User: The target is a cell division protein from Campylobacteraceae, possibly a single domain of it. The site is mostly helical, with many charged side chains, and the binder is an antibody Fv.

Target: MNQNEINDLMYEVSVLLEAVLYFAGVDKKYLRKAAEVYVEMIDEALDDKDLKGVDEVIEVVKFLKADHPEFFKK

Starting design: VH: QVQLQESGPGLVKPSQTLSLTCSFSGFSSDPDKRVFGWIRQPSGKGLEWLAHIFFKDIKLYNPSLKSRLTISKDTSKNQVSLKITSVTAADTAVYFCAHLKSHGYYPDYWGQGTLVTVSS VL: DIQMTQSTSSLSASVGDRVTITCRASQSIYVDLNWYQQKPGKAVKLLIYYAEHLQSGVPSRFSGSGSGTDYTLTISSLQQEDFATYFCQQSENGRITFGQGTKLEIK

Co-folded model of the target and the binder:
């Protein structure tokens, strides 16, 4: 995989994450920040949990909502 | 109730190593997952971030001071420590310990600060 | 690094006044702007996080607004206990910088 293909994939993953957060209830004002915080909290959110695949993402989003309710629509 | 208390030497001679300790309590979650940091304020001047320490001992230092700083965390003692080597008069300040929101990295709880003077 | 500028270093006001303190970032920090209150000999207190959210235990007379590069802290009706130094702070990319502070003094 060349550098252009890696950059394209990373971009697509980042926008997909924002879309996941949007549909999980994150206010558009906070989408970029919520995505940044999601990435920062992955290790903490999943620590000592035996989760795989989509369940990892679901757990991190739940952790994000509990820790940062201000990002989410009322 | 979250509490942070700084402890320092008060007076340090130039060229020596300044050692600071922060004792923390009142957190309901695992302190290993908590982020702590150090901020200083010279008299009559602004606040300067020094360092913070994350989950799994990941550390981030102010680049202008990085070669002189060491941050460490001992969760068995509920303590965070900072060392500054080769101090000069410019290191005279009130030193604050802070807890940072683990993500977004903003100080949400601060200690009262401890004055450290670097003088012959 | 991102520089935070509070153009007013000192501000005089009376109890009951509406006070506005401003902060400008050298580049967009989106909404990653927090406000703090500092009084001598006391722990620094977080007032506002992410530009507009009131920290628990902070009186509702405090509010924040702004996005991008320009931010404000407003105290709607100044109380005696509000005379202090106020500063803004950002942590884009985990690197923390502070404004120089605005000292709010009794007129």
């Amino acid at each position: 995989m060349n550098q252009n293909e890696i950059n394209d994939l990373m971009y697509e993953v980042s926008v997909l994450l924002e879309a996941v957060l949007y549909f999980a209830g994150v206010d558009k004002k906070y989408l970029r920040k919520a995505a940044e915080v999601y990435v920062e909290m992955i290790d903490e959110a999943l620590d000592d949990k035996d989760l795989k695949g989509v369940d990892e993402v679901i757990e991190v989003v739940k952790f994000l909502k509990a820790d940062h309710p201000e990002f989410f629509k009322k | 109730q979250v509490q942070l208390q700084e402890s320092g030497p008060g007076l340090v001679k130039p060229s020596q190593t300044l050692s600071l300790t922060c004792s923390f309590s009142g957190f309901s979650s695992d302190p290993d997952k908590r982020v702590f940091g150090w901020i200083r304020q010279p008299s009559g001047k602004g606040l300067e971030w020094l360092a913070h320490i994350f989950f799994k001992d990941i550390k981030l230092y102010n680049p202008s001071l990085k070669s002189r700083l060491t941050i460490s965390k001992d969760t068995s003692k509920n303590q965070v420590s900072l060392k500054i080597t080769s101090v000069t008069a410019a290191d005279t300040a009130v030193y604050f310990c802070a807890h940072l929101k683990s993500h977004g990295y903003y100080p949400d709880y601060w200690g009262q600060g401890t004055l450290v003077t670097v003088s012959s | 690094d991102i520089q935070m500028t509070q153009s007013t270093s000192s501000l005089s006001a009376s109890v009951g006044d509406r006070v506005t303190i401003t902060c400008r970032a050298s580049q967009s920090i989106y909404v990653d702007l927090n406000w703090y209150q500092q009084k001598p000999g006391k722990a620094v207190k977080l007032l506002i996080y992410y530009a507009e959210h009131l920290q628990s235990g902070v009186p509702s007379r405090f509010s924040g607004s702004g996005s991008g590069t320009d931010y404000t802290l407003t105290i709607s009706s100044l109380q005696q206990e509000d005379f202090a130094t106020y500063f803004c702070q950002q942590s884009e990319n985990g690197r923390i910088t502070f404004g120089q502070g605005t000292k709010l003094e009794i007129k």

How should I read the mutants?

Advisor: Each is compared with the working design, the best so far. Numbering is sequential along each chain, not by an antibody scheme. All structures and binding effects are computed rather than measured, so they may be mistaken.

User: Light Y49, in the framework, rests against target E70. Would Y49D hurt the binder's grip?

Advisor: Yes, it is predicted to weaken binding, so tyrosine stays. No reliable pose emerges, but an acid beside target E70 would plausibly be repelled.

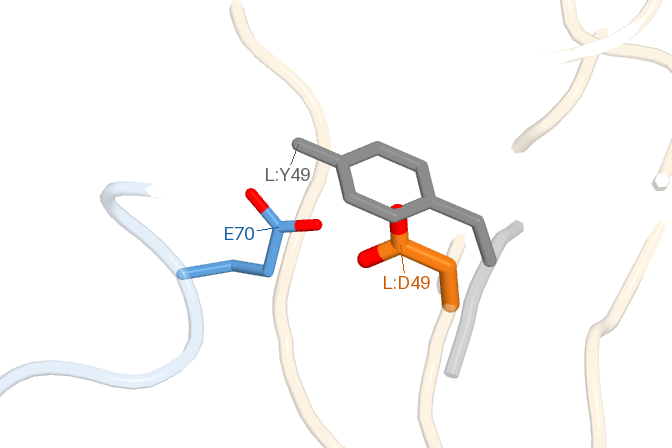
Light Y49D beside target E70, with the old side chain gray, the new one orange and target residues blue. The close-ups each come from a single predicted structure, whose polar contacts are dashed; the text follows the consensus of the predictions, so the two can differ.

User: Light V31, in CDR-L1, touches target K29 and Y30. Does V31M improve affinity?

Advisor: Yes, predicted affinity improves greatly, and V31M joins the working design. Methionine touches the same two residues, while light Y50 gains packing and a backbone hydrogen bond with target Y30, and light H53 bonds to the backbone of target E70. Some heavy-chain packing is lost, but the longer, flexible side chain may seat the light chain better.

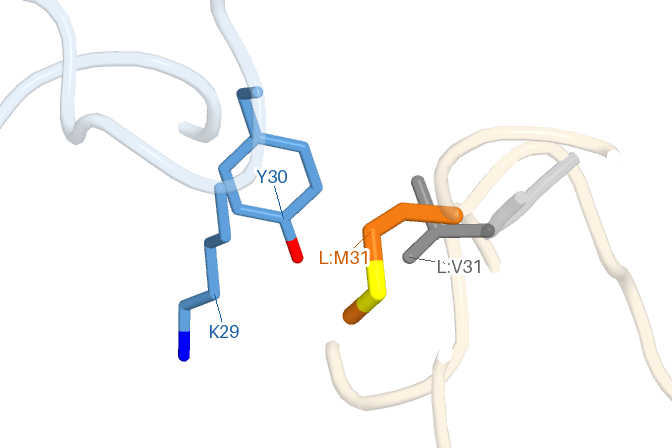
Light V31M with target K29 and Y30.

User: Back at light Y49, against target E70, where does Y49F stand relative to the working design?

Advisor: About level in predicted binding, so it is not kept. Phenylalanine still leans on target E70, suggesting that the ring matters more than the hydroxyl.

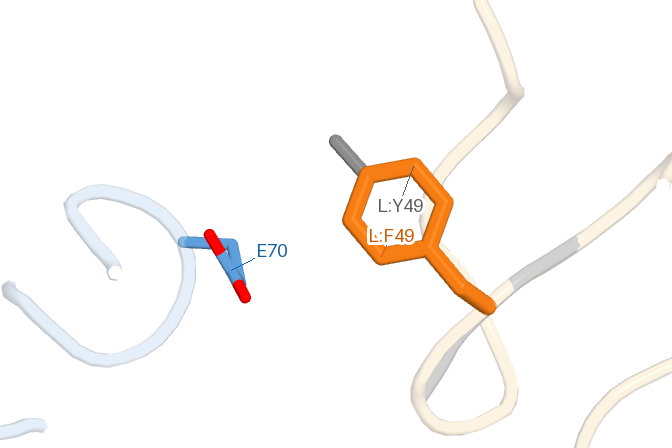
Light Y49F with target E70.

User: Light D32, in CDR-L1, lies against target K33 and forms a salt bridge with it. Would D32W hurt the grip?

Advisor: Yes, it should weaken binding severely, and it is dropped. The mutant has no dependable pose. Tryptophan removes the charge pairing and may also be too bulky.

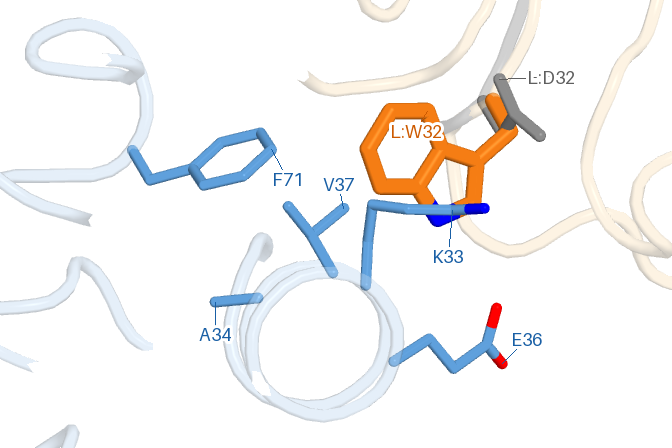
Light D32W laid onto the earlier design's pose, with target K33, A34, E36, V37 and F71.

User: Heavy H103, in CDR-H3, touches target M41 and hydrogen-bonds with target E44, H68 and the E40 backbone. Does H103S improve affinity?

Advisor: No, computed affinity drops, and serine is not adopted. It touches target M41 and H68 and bonds to D67 and H68, which apparently fails to repay the lost bonds to E40 and E44. Light Y50 also loses contact with target H68.

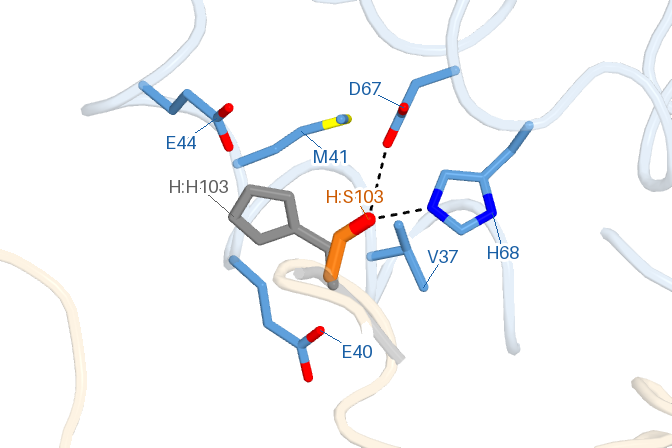
Heavy H103S with target E40, M41, E44, D67 and H68.

User: Light E52, in CDR-L2, makes a salt bridge with target K29 and a hydrogen bond with target Y30. Where does E52D stand?

Advisor: Behind the working design in predicted binding, so glutamate stays. Both bonds survive, but target Y30 now packs against light H53 instead of light Y50. The shorter acid may shift the loop to reach its partners.

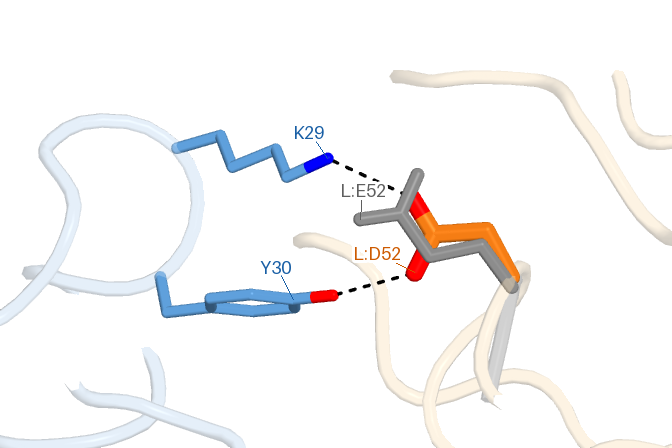
Light E52D with target K29 and Y30.

User: Heavy I58, in CDR-H2, has no consistent contact with the target. Would I58K hurt the grip?

Advisor: No, it is expected to improve it, and I58K is carried forward. Lysine makes no lasting contact here either, so contacts do not explain the gain. Longer-range attraction to the acidic target is one possibility.

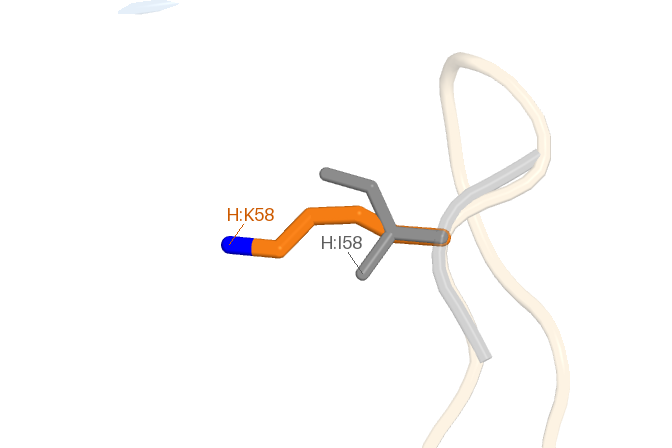
Heavy I58K, with no target residue close enough to draw.

User: Heavy G104, in CDR-H3, hydrogen-bonds through its backbone to target E40. Does G104M improve affinity?

Advisor: No, predicted affinity falls sharply, so glycine stays. Methionine meets target H68 and E70, but the E40 bond disappears, and heavy K101 loses its salt bridge and hydrogen bond with target D67. Making room for the side chain probably displaces the loop.

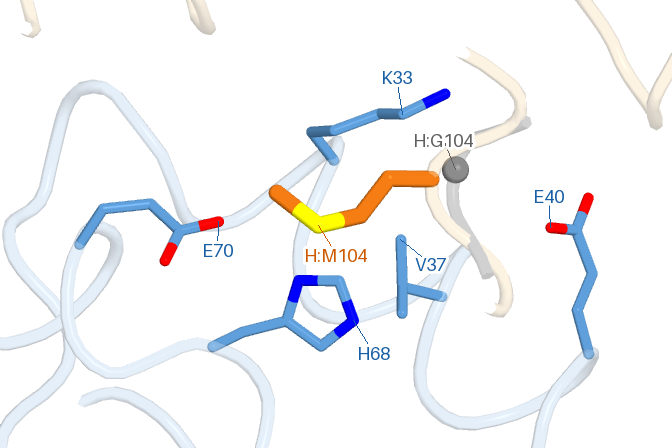
Heavy G104M with target K33, V37, E40, H68 and E70.

User: Light D32 pairs with the charge of target K33. Where does the similarly sized D32N stand?

Advisor: Far behind in modelled binding, and it is discarded. Asparagine still touches target K33 but cannot form the salt bridge. Together with D32W, this points to the negative charge as the essential feature.

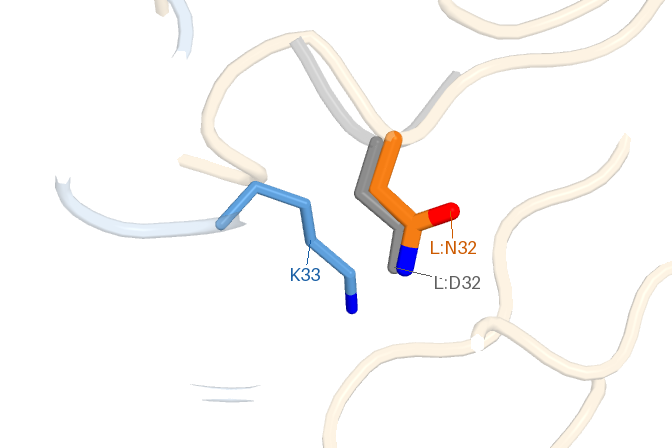
Light D32N with target K33.

User: Light H53, in CDR-L2, hydrogen-bonds to target Y30 and rests on target E70. Would H53D hurt the grip?

Advisor: Yes, binding should be much weaker, so histidine stays. Aspartate only grazes those residues, and light E52 also loses its bond to target Y30. Repulsion from target E70 is a likely cause.

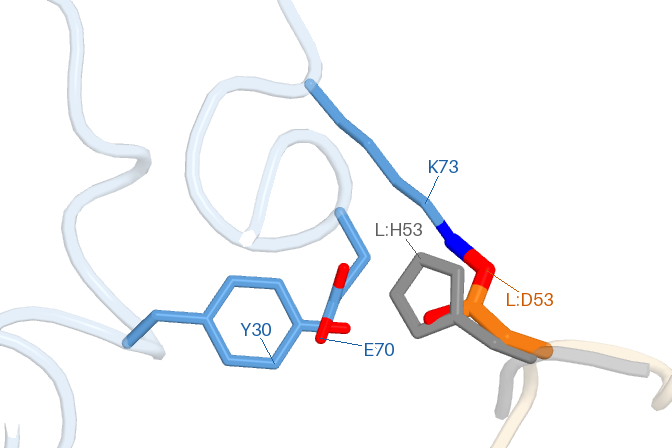
Light H53D with target Y30, E70 and K73.

User: Light Y50, in CDR-L2, nestles among target Y30, K33, H68, E70 and F71, its backbone bonding to that Y30. Does Y50F improve affinity?

Advisor: No, predicted affinity is about steady, and the working design is unchanged. Phenylalanine keeps all those contacts, so the hydroxyl seems dispensable.

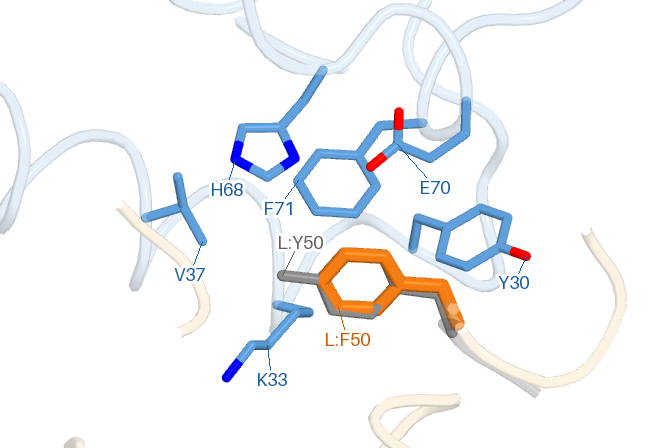
Light Y50F with target Y30, K33, H68, E70 and F71.

User: Heavy G104 still has its backbone bond to target E40. Where does G104L stand?

Advisor: Far behind in predicted binding, so it is left out. No trustworthy pose is available, but the similar result with methionine suggests there is little room for a large side chain.

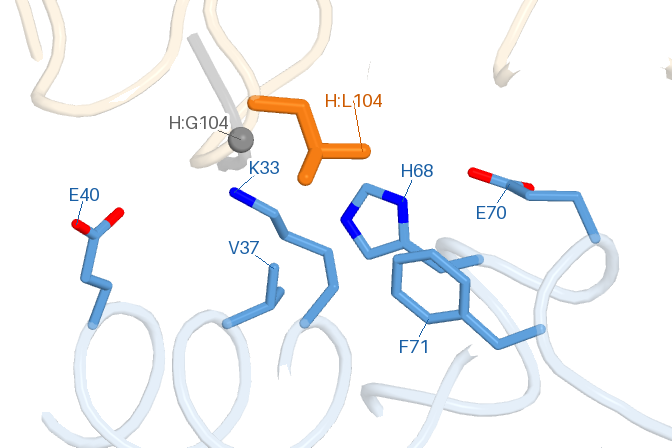
Heavy G104L with target K33, V37, E40, H68, E70 and F71.

User: Light E52 still holds target K29 and Y30. With heavy K58 now present, would E52D hurt the grip?

Advisor: Yes, modelled binding weakens again, and glutamate remains. Aspartate keeps both partners, but light Y50 loses its packing and backbone bond with target Y30. Glutamate's extra length seems to help its neighbours stay in place.

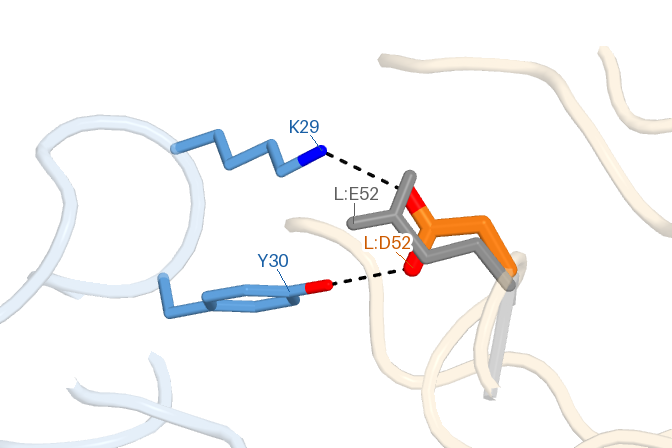
Light E52D beside target K29 and Y30.

User: Heavy H103 now touches target M41 and hydrogen-bonds with target E44 and H68. Does H103G improve affinity?

Advisor: Yes, computed affinity improves, and H103G enters the working design. Glycine keeps only the backbone bond to target H68, but heavy K33 gains packing and a salt bridge with target D47, and heavy F55 reaches target D43. Since serine does worse than histidine, smallness alone is no explanation. Glycine's backbone freedom may let the nearby loops settle closer.

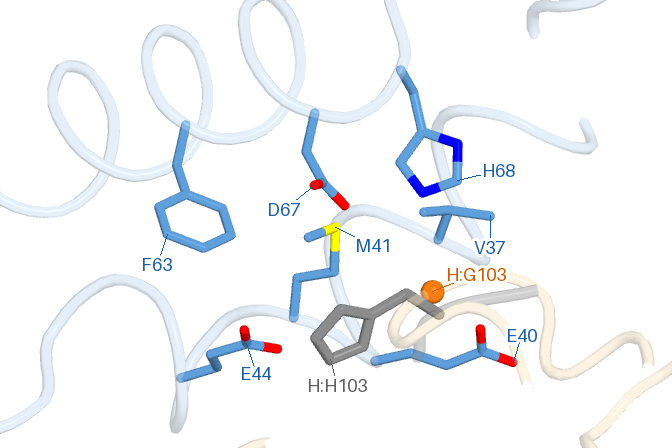
Heavy H103G with target V37, E40, M41, E44 and H68.

User: Heavy F54, in CDR-H2, makes no sustained target contact. Where does F54R stand?

Advisor: Ahead in predicted binding, so it is kept. Arginine forms salt bridges with target E40 and E44 and bonds to the E40 backbone. Heavy G103 and G104 lose their backbone bonds to the target, while heavy Y105 switches its bond from the backbone of target E40 to the side chain. The new charge pairing probably outweighs the losses.

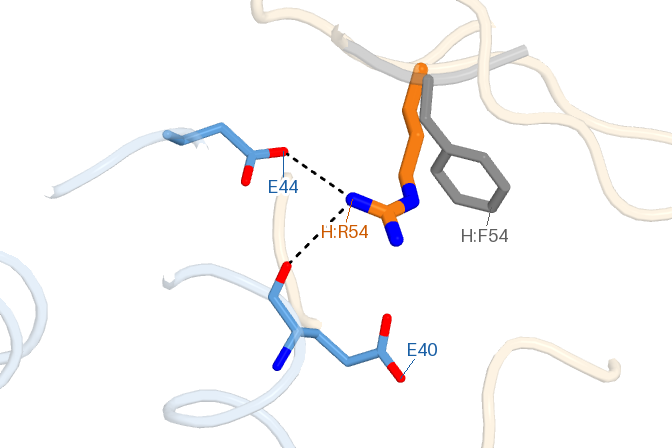
Heavy F54R with target E40 and E44.

User: Heavy G103 now only brushes target V37, E40 and M41. Would G103V hurt the grip?

Advisor: Yes, it is predicted to weaken binding greatly, so glycine stays. Valine packs against all three, yet heavy S102 loses its backbone bond to target H68. A branched residue may restrict the loop at a cost that added packing cannot repay.

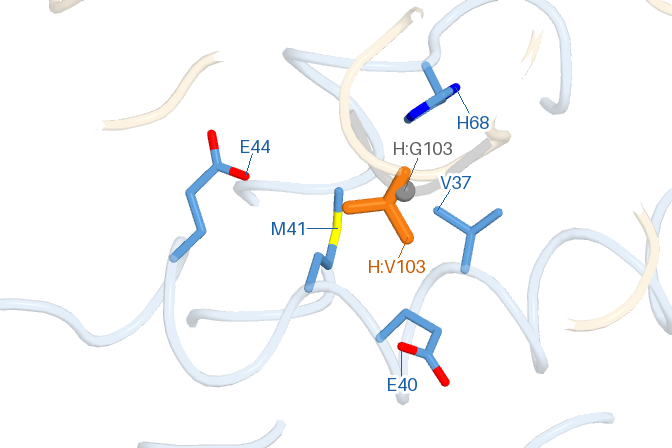
Heavy G103V with target V37, E40, M41, E44 and H68.

User: Which design comes out best overall?

Advisor: The one combining light V31M with heavy I58K, H103G and F54R. Its predicted binding is far better than the starting design's, and its interface is modelled with confidence. In this complex, heavy K58 does form a salt bridge with target D43.

Final design: VH: QVQLQESGPGLVKPSQTLSLTCSFSGFSSDPDKRVFGWIRQPSGKGLEWLAHIRFKDKKLYNPSLKSRLTISKDTSKNQVSLKITSVTAADTAVYFCAHLKSGGYYPDYWGQGTLVTVSS VL: DIQMTQSTSSLSASVGDRVTITCRASQSIYMDLNWYQQKPGKAVKLLIYYAEHLQSGVPSRFSGSGSGTDYTLTISSLQQEDFATYFCQQSENGRITFGQGTKLEIK

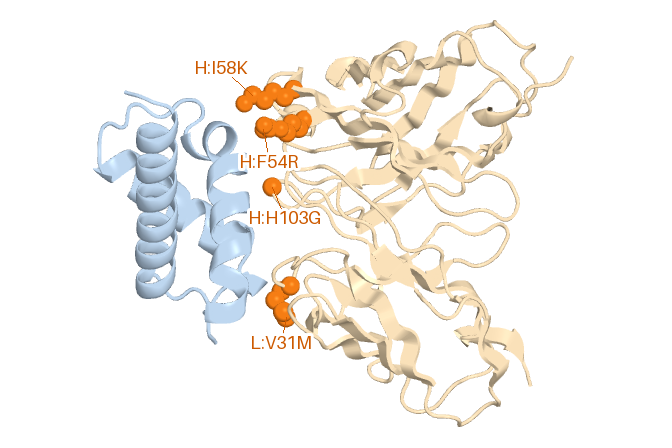
The whole final complex, with the target pale blue, the binder pale orange and side chains that differ from the start as orange spheres.

User: What does this target want from a binder?

Advisor: The predictions favor matching charges across the site. On the heavy chain, that means positive side chains facing target acids: R54 to E40 and E44, K58 to D43, K33 to D47, and K101 to D67. On the light chain, it means acids facing target lysines: D32 to K33, and E52, with glutamate's full reach, to K29.

Around target Y30 and E70, they favor methionine at light 31, histidine at light 53, and aromatic rings at light 49 and 50, where tyrosine and phenylalanine serve about equally. Glycine fares best among the residues tried at heavy 103 and 104.

They argue against acids at light 49 or 53, removing the charge at light 32, shortening light 52, serine or valine at heavy 103, and bulk at heavy 104.